Side-chain replacements in a minibinder against acyl carrier protein

The surface that this binder covered on its target, an acyl carrier protein from Planctomycetota, was mostly helical. It combined a serine, a tyrosine and a hydrophobic patch of leucine, valine and methionine with many acidic side chains. All structures and binding outcomes described here were predicted by computation, and none came from an experiment.

Target sequence: MEATRVSDENLEEGVIAIVSDQLNVPVEEITKESSFIDDLKADSLDLVELVMEFEDRFEVTIPDEDYEKIKTVGDAISYIKEKSGNA

Starting sequence of the 91-residue minibinder: SIKALLKETKEAFREAIKIADKSPDRNIPYGIFYESDDKEMVVATIKAGRLFKRLVREMGISKEKKQAILDKAAGPLLEGLKIILKVLEAQ

Backbone model:
Amino acid sequence: MEATRVSDENLEEGVIAIVSDQLNVPVEEITKESSFIDDLKADSLDLVELVMEFEDRFEVTIPDEDYEKIKTVGDAISYIKEKSGNA
Amino acid sequence: SIKALLKETKEAFREAIKIADKSPDRNIPYGIFYESDDKEMVVATIKAGRLFKRLVREMGISKEKKQAILDKAAGPLLEGLKIILKVLEAQ
């Protein structure tokens, strides 16, 4: 079986699905370069809720001080990958 | 308990207000506070926001009532934090 619980494709697909669902944006319009605020039109409270969903879905803990580091979809993917894969 | 969560949430808003009151970014529109360079203020606001959302969930507050509170808090960040704290203190 796969040694990792979170592959790059599963992680990316999971993040994009959450973003699509929460912000009501089609998955095909979301890229790693998409800014939550500028491109996807999220407000700062939408971002808080998104990050809380990432924590729940991927079973990671994201400290309050690290939420600000998550500005694009790619930022979210990279952060979760490091938190779950870097152990 | 809900009582403990309410107390913790109020304290988080009081701390966020204290930090924001000293910040040159205190009047940033709440929808974009994530973009502020004042990271201490941003982190404190995030903590308060997370606790608020958890509290709303635990208290069973309707989606409509939650949105009404957030709509009243829309605008400059410091003012919005104070509005939400006032609502929490009435609970």

In the starting model, a binder loop containing Tyr30, Gly31, Phe33 and Tyr34 lay around target Ser44 and Leu45. The binder's second helix met target Val48, Met52, Tyr67 and their acidic neighbours. Each mutant was built from the best design so far and compared with it.

The first mutant combined p.Tyr34Lys with p.Ile46Phe, and its predicted effect was to reduce binding. Binder Tyr34 had rested against target Ser44, Leu47, Tyr67 and Glu68, and Ile46, in the second helix, against target Val48 and Tyr67. The mutant could not be placed reliably. Either the lost ring at 34 or the added bulk at 46 may have been responsible.

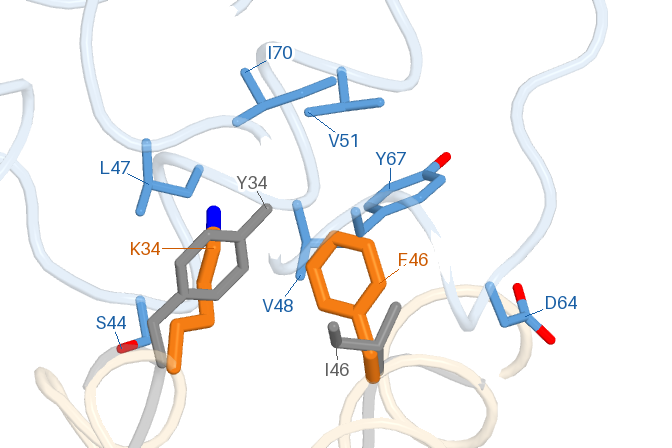
Replacements p.Tyr34Lys and p.Ile46Phe are laid onto the earlier pose, with old side chains gray, new ones orange and target residues, including Ser44, Leu47, Val48 and Tyr67, blue. Only one of the repeated predictions is pictured each time, with dashes for its possible hydrogen bonds; the text goes by what most predictions agree on, which may be fewer bonds.

Against the starting design, p.Phe33Gly with p.Tyr34Phe was predicted to bind more weakly. Both original loop residues had touched target Ser44 and made backbone hydrogen bonds to it, whereas the mutant had no dependable binding geometry. Glycine may have loosened the loop, but its effect could not be separated from the loss of the tyrosine hydroxyl.

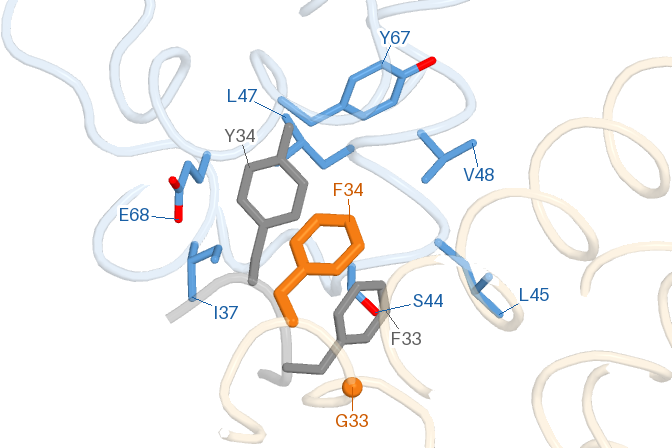
Replacements p.Phe33Gly and p.Tyr34Phe appear with target Ser44, Leu45, Leu47 and Tyr67.

The single replacement p.Phe33Asp was a predicted loss for binding. It exchanged the ring beside target Ser44 for a small charged group, and the resulting complex was uncertain. A carboxylate was plausibly unwelcome near so acidic a surface.

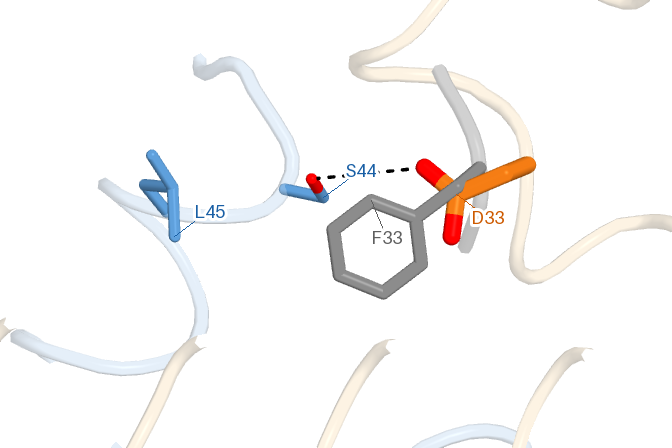
Replacement p.Phe33Asp appears with target Ser44 and Leu45.

With p.Lys53Phe, the binder was expected to grip the target less well. Lys53, in the second helix, had lain against target Glu49 and formed a salt bridge with it. Phenylalanine could not supply that charge, and the model was too uncertain to show what the ring offered in return.

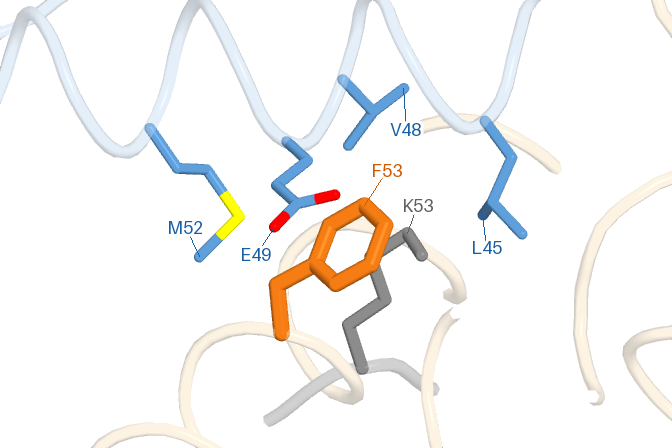
Replacement p.Lys53Phe appears with target Leu45, Val48, Glu49 and Met52.

What p.Lys53Tyr did to predicted binding was to reduce it. Tyrosine likewise gave up the salt bridge to target Glu49, and no trustworthy pose emerged to explain more. The starting design remained the best so far.

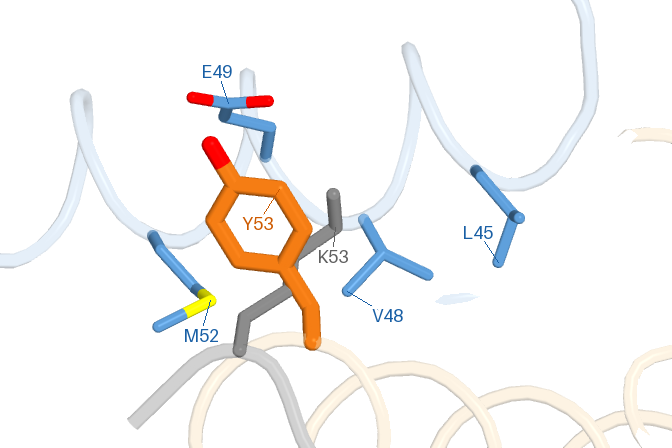
Replacement p.Lys53Tyr is laid onto the earlier pose beside target Leu45, Val48, Glu49 and Met52.

The pair p.Tyr30Phe and p.Tyr34Pro was computed to be weaker than the starting design. Binder Tyr30 had leaned on target Leu45, and Tyr34 had made a backbone hydrogen bond to target Ser44. Proline lacks an amide hydrogen and may have disturbed the loop, but the mutant's placement was unresolved and neither replacement was tested alone.

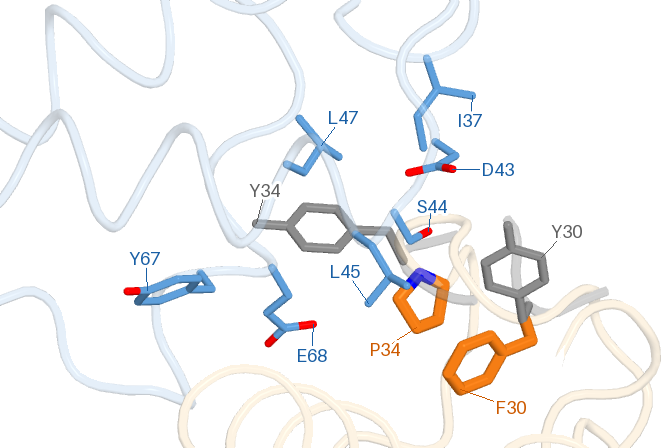
Replacements p.Tyr30Phe and p.Tyr34Pro are laid onto the earlier pose near target Ser44, Leu45, Leu47 and Tyr67.

Together, p.Ile32Asn and p.Lys53Tyr were a large predicted gain for binding, and both were carried forward. In place of the lysine's salt bridge, Tyr53 lay across target Val48, Glu49 and Met52 and hydrogen-bonded to the backbone of Leu45. Loop position 32 only grazed target Ser44, before and after. Because p.Lys53Tyr alone had fared worse, Asn32 evidently mattered in this combination, although its contacts did not show why. It may have favored a loop shape suited to docking.

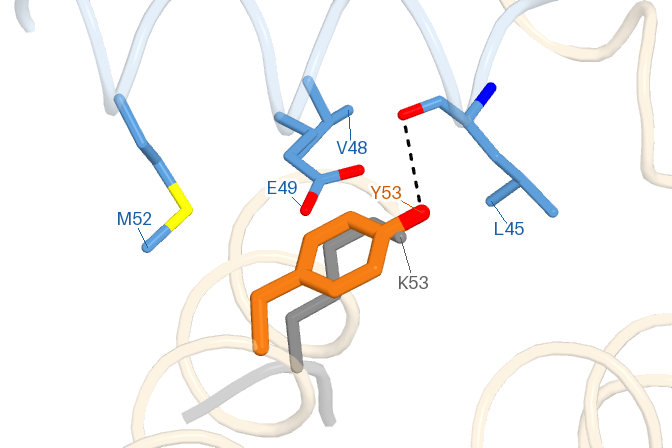
Replacement p.Lys53Tyr appears with target Leu45, Val48, Glu49 and Met52.

With p.Phe33Glu, the binder was predicted to hold the target far less well than the new best design so far. Phe33 had contacted target Ser44 and Leu45, and with glutamate there was no convincing bound arrangement. As with aspartate, an acid seemed a poor substitute for the ring.

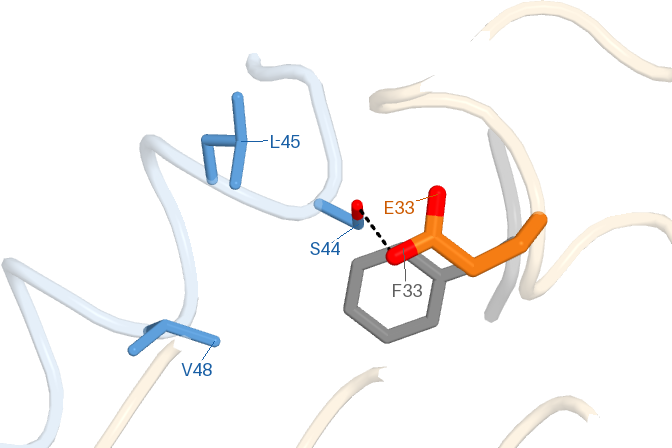
Replacement p.Phe33Glu appears with target Ser44, Leu45 and Val48.

The modelled effect of p.Tyr53Phe was to improve binding, and it was kept. The hydrogen bond to the backbone of target Leu45 disappeared, but the ring now nestled against Leu45 as well as Val48, Glu49 and Met52. This largely nonpolar patch apparently had little need of a hydroxyl. Phenylalanine had been unfavorable here while the binder still carried Ile32, so its benefit seemed to depend on Asn32.

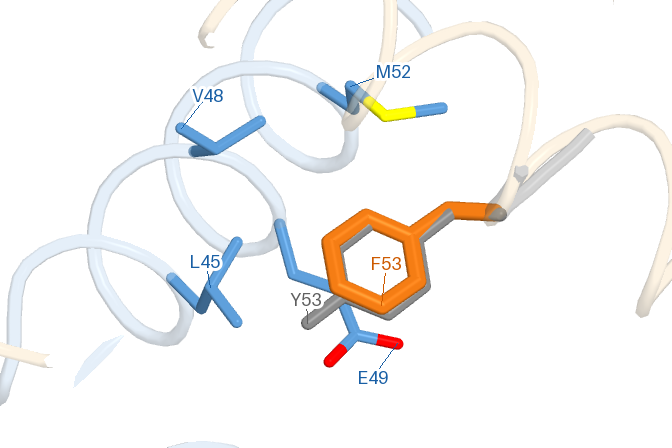
Replacement p.Tyr53Phe appears with target Leu45, Val48, Glu49 and Met52.

Compared with the best design so far, p.Val43Asn gave far weaker predicted binding. Val43, in the second helix, had touched target Glu65, whereas asparagine found no lasting partner. Binder Tyr34 lost its contact with target Val48, and binder Lys39 its salt bridge to target Glu68. New polar links, from binder Arg50 to target Glu55 and Tyr67 and from binder Lys63 to target Asp21, did not compensate. Such scattered changes suggested that the binder had shifted.

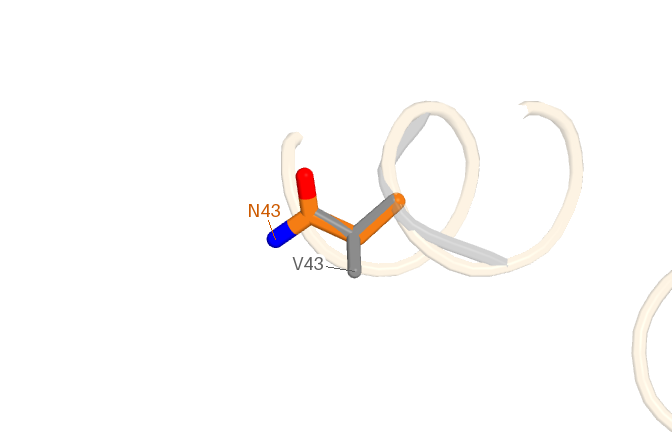
Replacement p.Val43Asn is shown with the old binder laid onto the new pose and no target residue near enough to draw.

Replacement p.Ile46Thr was a large gain for computed binding and was carried forward. In the second helix, threonine met target Asp64 and Tyr67 just as isoleucine had in the preceding best design, so the contacts did not explain the gain. A smaller side chain with a hydroxyl may have been easier to accommodate beside these polar groups.

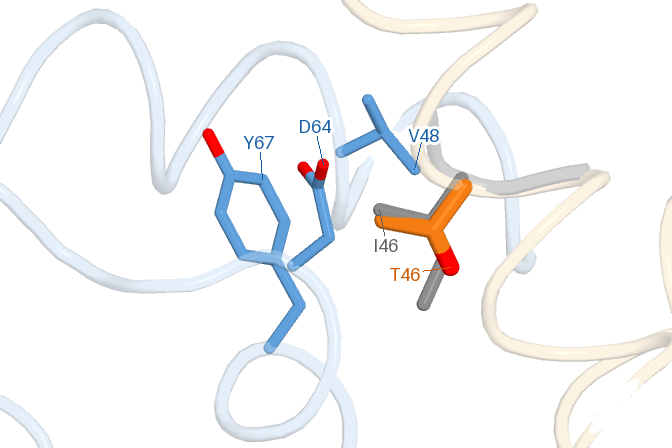
Replacement p.Ile46Thr appears with target Val48, Asp64 and Tyr67.

With p.Tyr30Met, the binder was expected to grip the target about as well as before, and Tyr30 stayed. Both side chains rested on target Leu45, which suggested that a flexible nonpolar chain could do the work of a ring at this loop position.

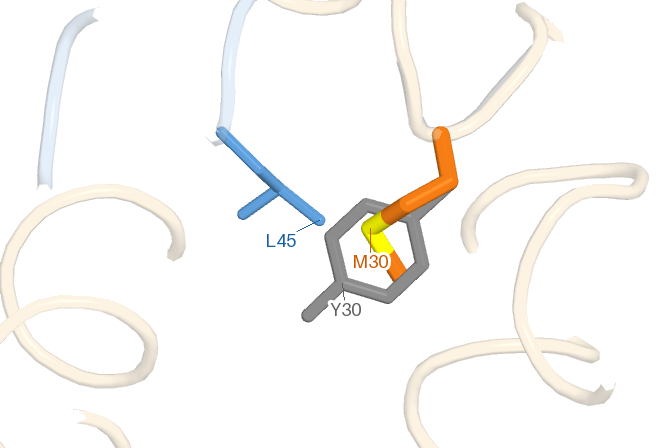
Replacement p.Tyr30Met appears with target Leu45.

The effect of p.Phe33Leu was to lower predicted binding. Leucine preserved the backbone hydrogen bond to target Ser44 but lost the ring's close fit against Ser44 and Leu45. Hydrophobic character alone seemed insufficient here without the reach and flat face of phenylalanine.

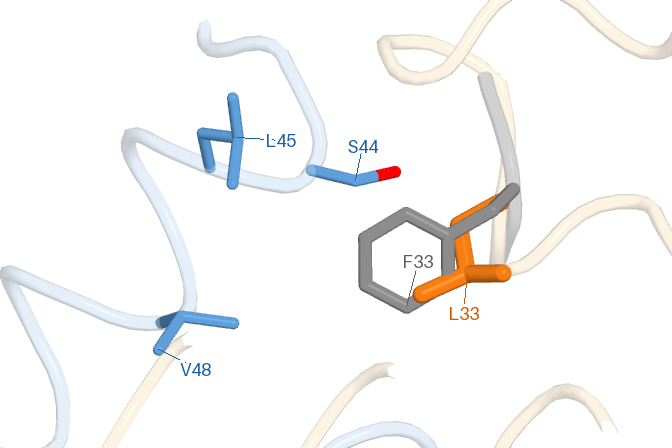
Replacement p.Phe33Leu appears with target Ser44, Leu45 and Val48.

Set against the best design so far, p.Arg50Leu was modelled as far weaker. From the second helix, Arg50 had lain along target Met52 and formed a salt bridge with Asp64. Leucine still reached Met52 and added contact with target Tyr67, but the lost charge pairing probably outweighed that addition.

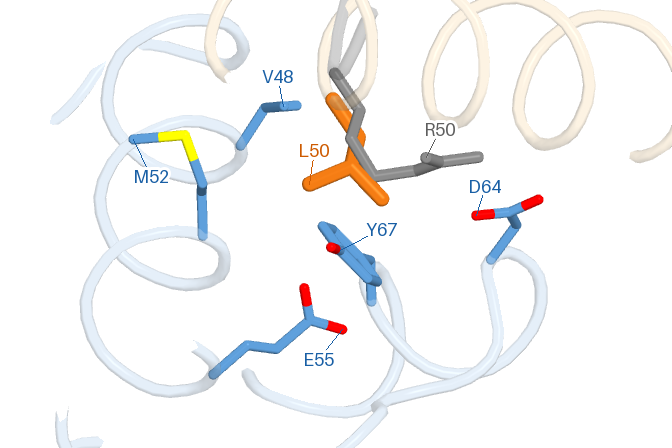
Replacement p.Arg50Leu appears with target Met52, Glu55, Asp64 and Tyr67.

Replacement p.Gly49Arg was a large predicted loss for binding. Gly49, in the second helix, had scarcely reached target Val48, whereas arginine pressed against it and formed a salt bridge with target Asp46. However, binder Phe33 and Phe53 both lost contact with target Leu45. The long side chain may have wedged the surfaces apart, at a cost greater than a new salt bridge could repay.

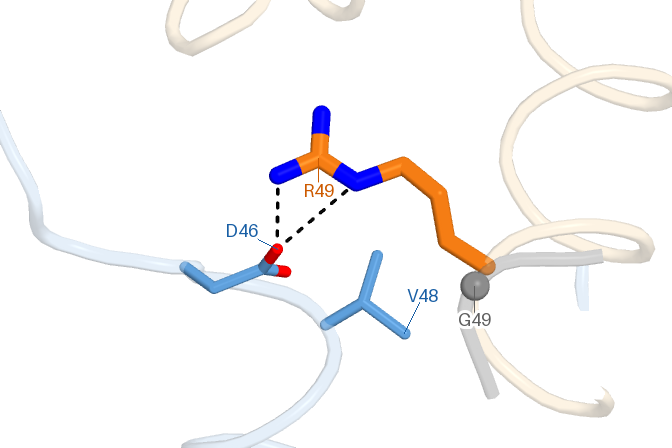
Replacement p.Gly49Arg appears with target Asp46 and Val48.

With p.Tyr34Lys, the binder's computed grip on the target was far worse. In the best design so far, Tyr34 spanned target Ser44, Leu47, Val48 and Glu68. Lysine kept the backbone hydrogen bond to Ser44 and still touched Ser44 and Leu47, but no longer met Val48 or Glu68. Even near an acidic residue, positive charge apparently could not replace the ring's breadth.

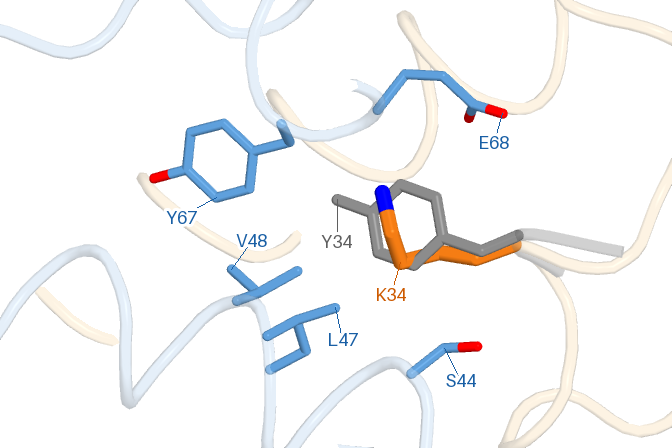
Replacement p.Tyr34Lys appears with target Ser44, Leu47, Val48 and Glu68.

What p.Tyr34Gln did was to reduce predicted binding sharply. Glutamine retained the backbone hydrogen bond and contact with target Ser44 but gave up Leu47, Val48 and Glu68, while binder Lys47 parted from target Asp64. This again pointed to a need for a broad aromatic side chain.

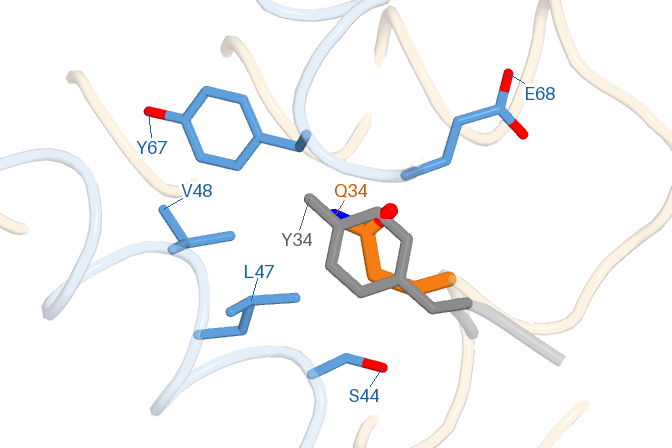
Replacement p.Tyr34Gln appears with target Ser44, Leu47, Val48 and Glu68.

The best design overall carried p.Ile32Asn, p.Ile46Thr and p.Lys53Phe relative to the start. It was predicted to bind far better than the starting design, and its interface was modelled with confidence.

Final sequence: SIKALLKETKEAFREAIKIADKSPDRNIPYGNFYESDDKEMVVATTKAGRLFFRLVREMGISKEKKQAILDKAAGPLLEGLKIILKVLEAQ

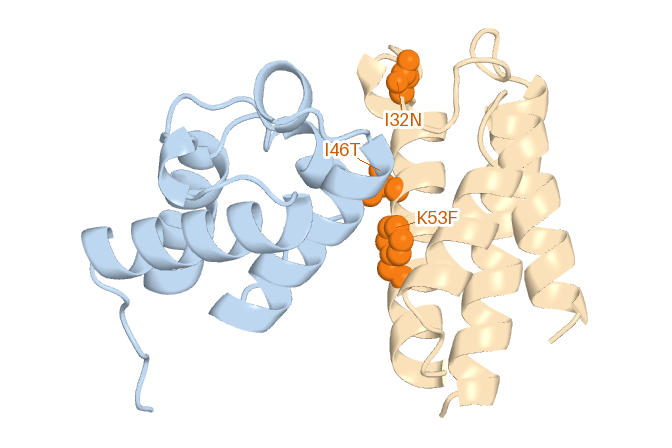
The whole final complex is shown with the target pale blue, the binder pale orange and the side chains that differ from the start as orange spheres.

For this target, the predictions favored a binder loop whose backbone hydrogen-bonded to target Ser44 through Gly31, Phe33 and Tyr34. Phenylalanine was preferred at 33, against target Leu45, and tyrosine at 34, across target Leu47, Val48 and Glu68, while position 30 accepted tyrosine or methionine. In the second helix they favored valine at 43, threonine at 46, glycine over arginine at 49, and phenylalanine at 53 over the hydrophobic patch, provided that Asn32 accompanied it.

Around that core, the favored design met the target's acids with positive side chains, including Arg50 opposite target Asp64. Binder Arg54, Arg57 and Lys66 also formed salt bridges with the target's Glu49, Glu53 and Asp56 cluster, though no mutant tested them. The predictions argued against acidic or smaller residues at binder position 33, against removing the ring at 34 or the charge at 50, and against gaining salt bridges at the expense of aromatic contact with target Leu45 and Val48.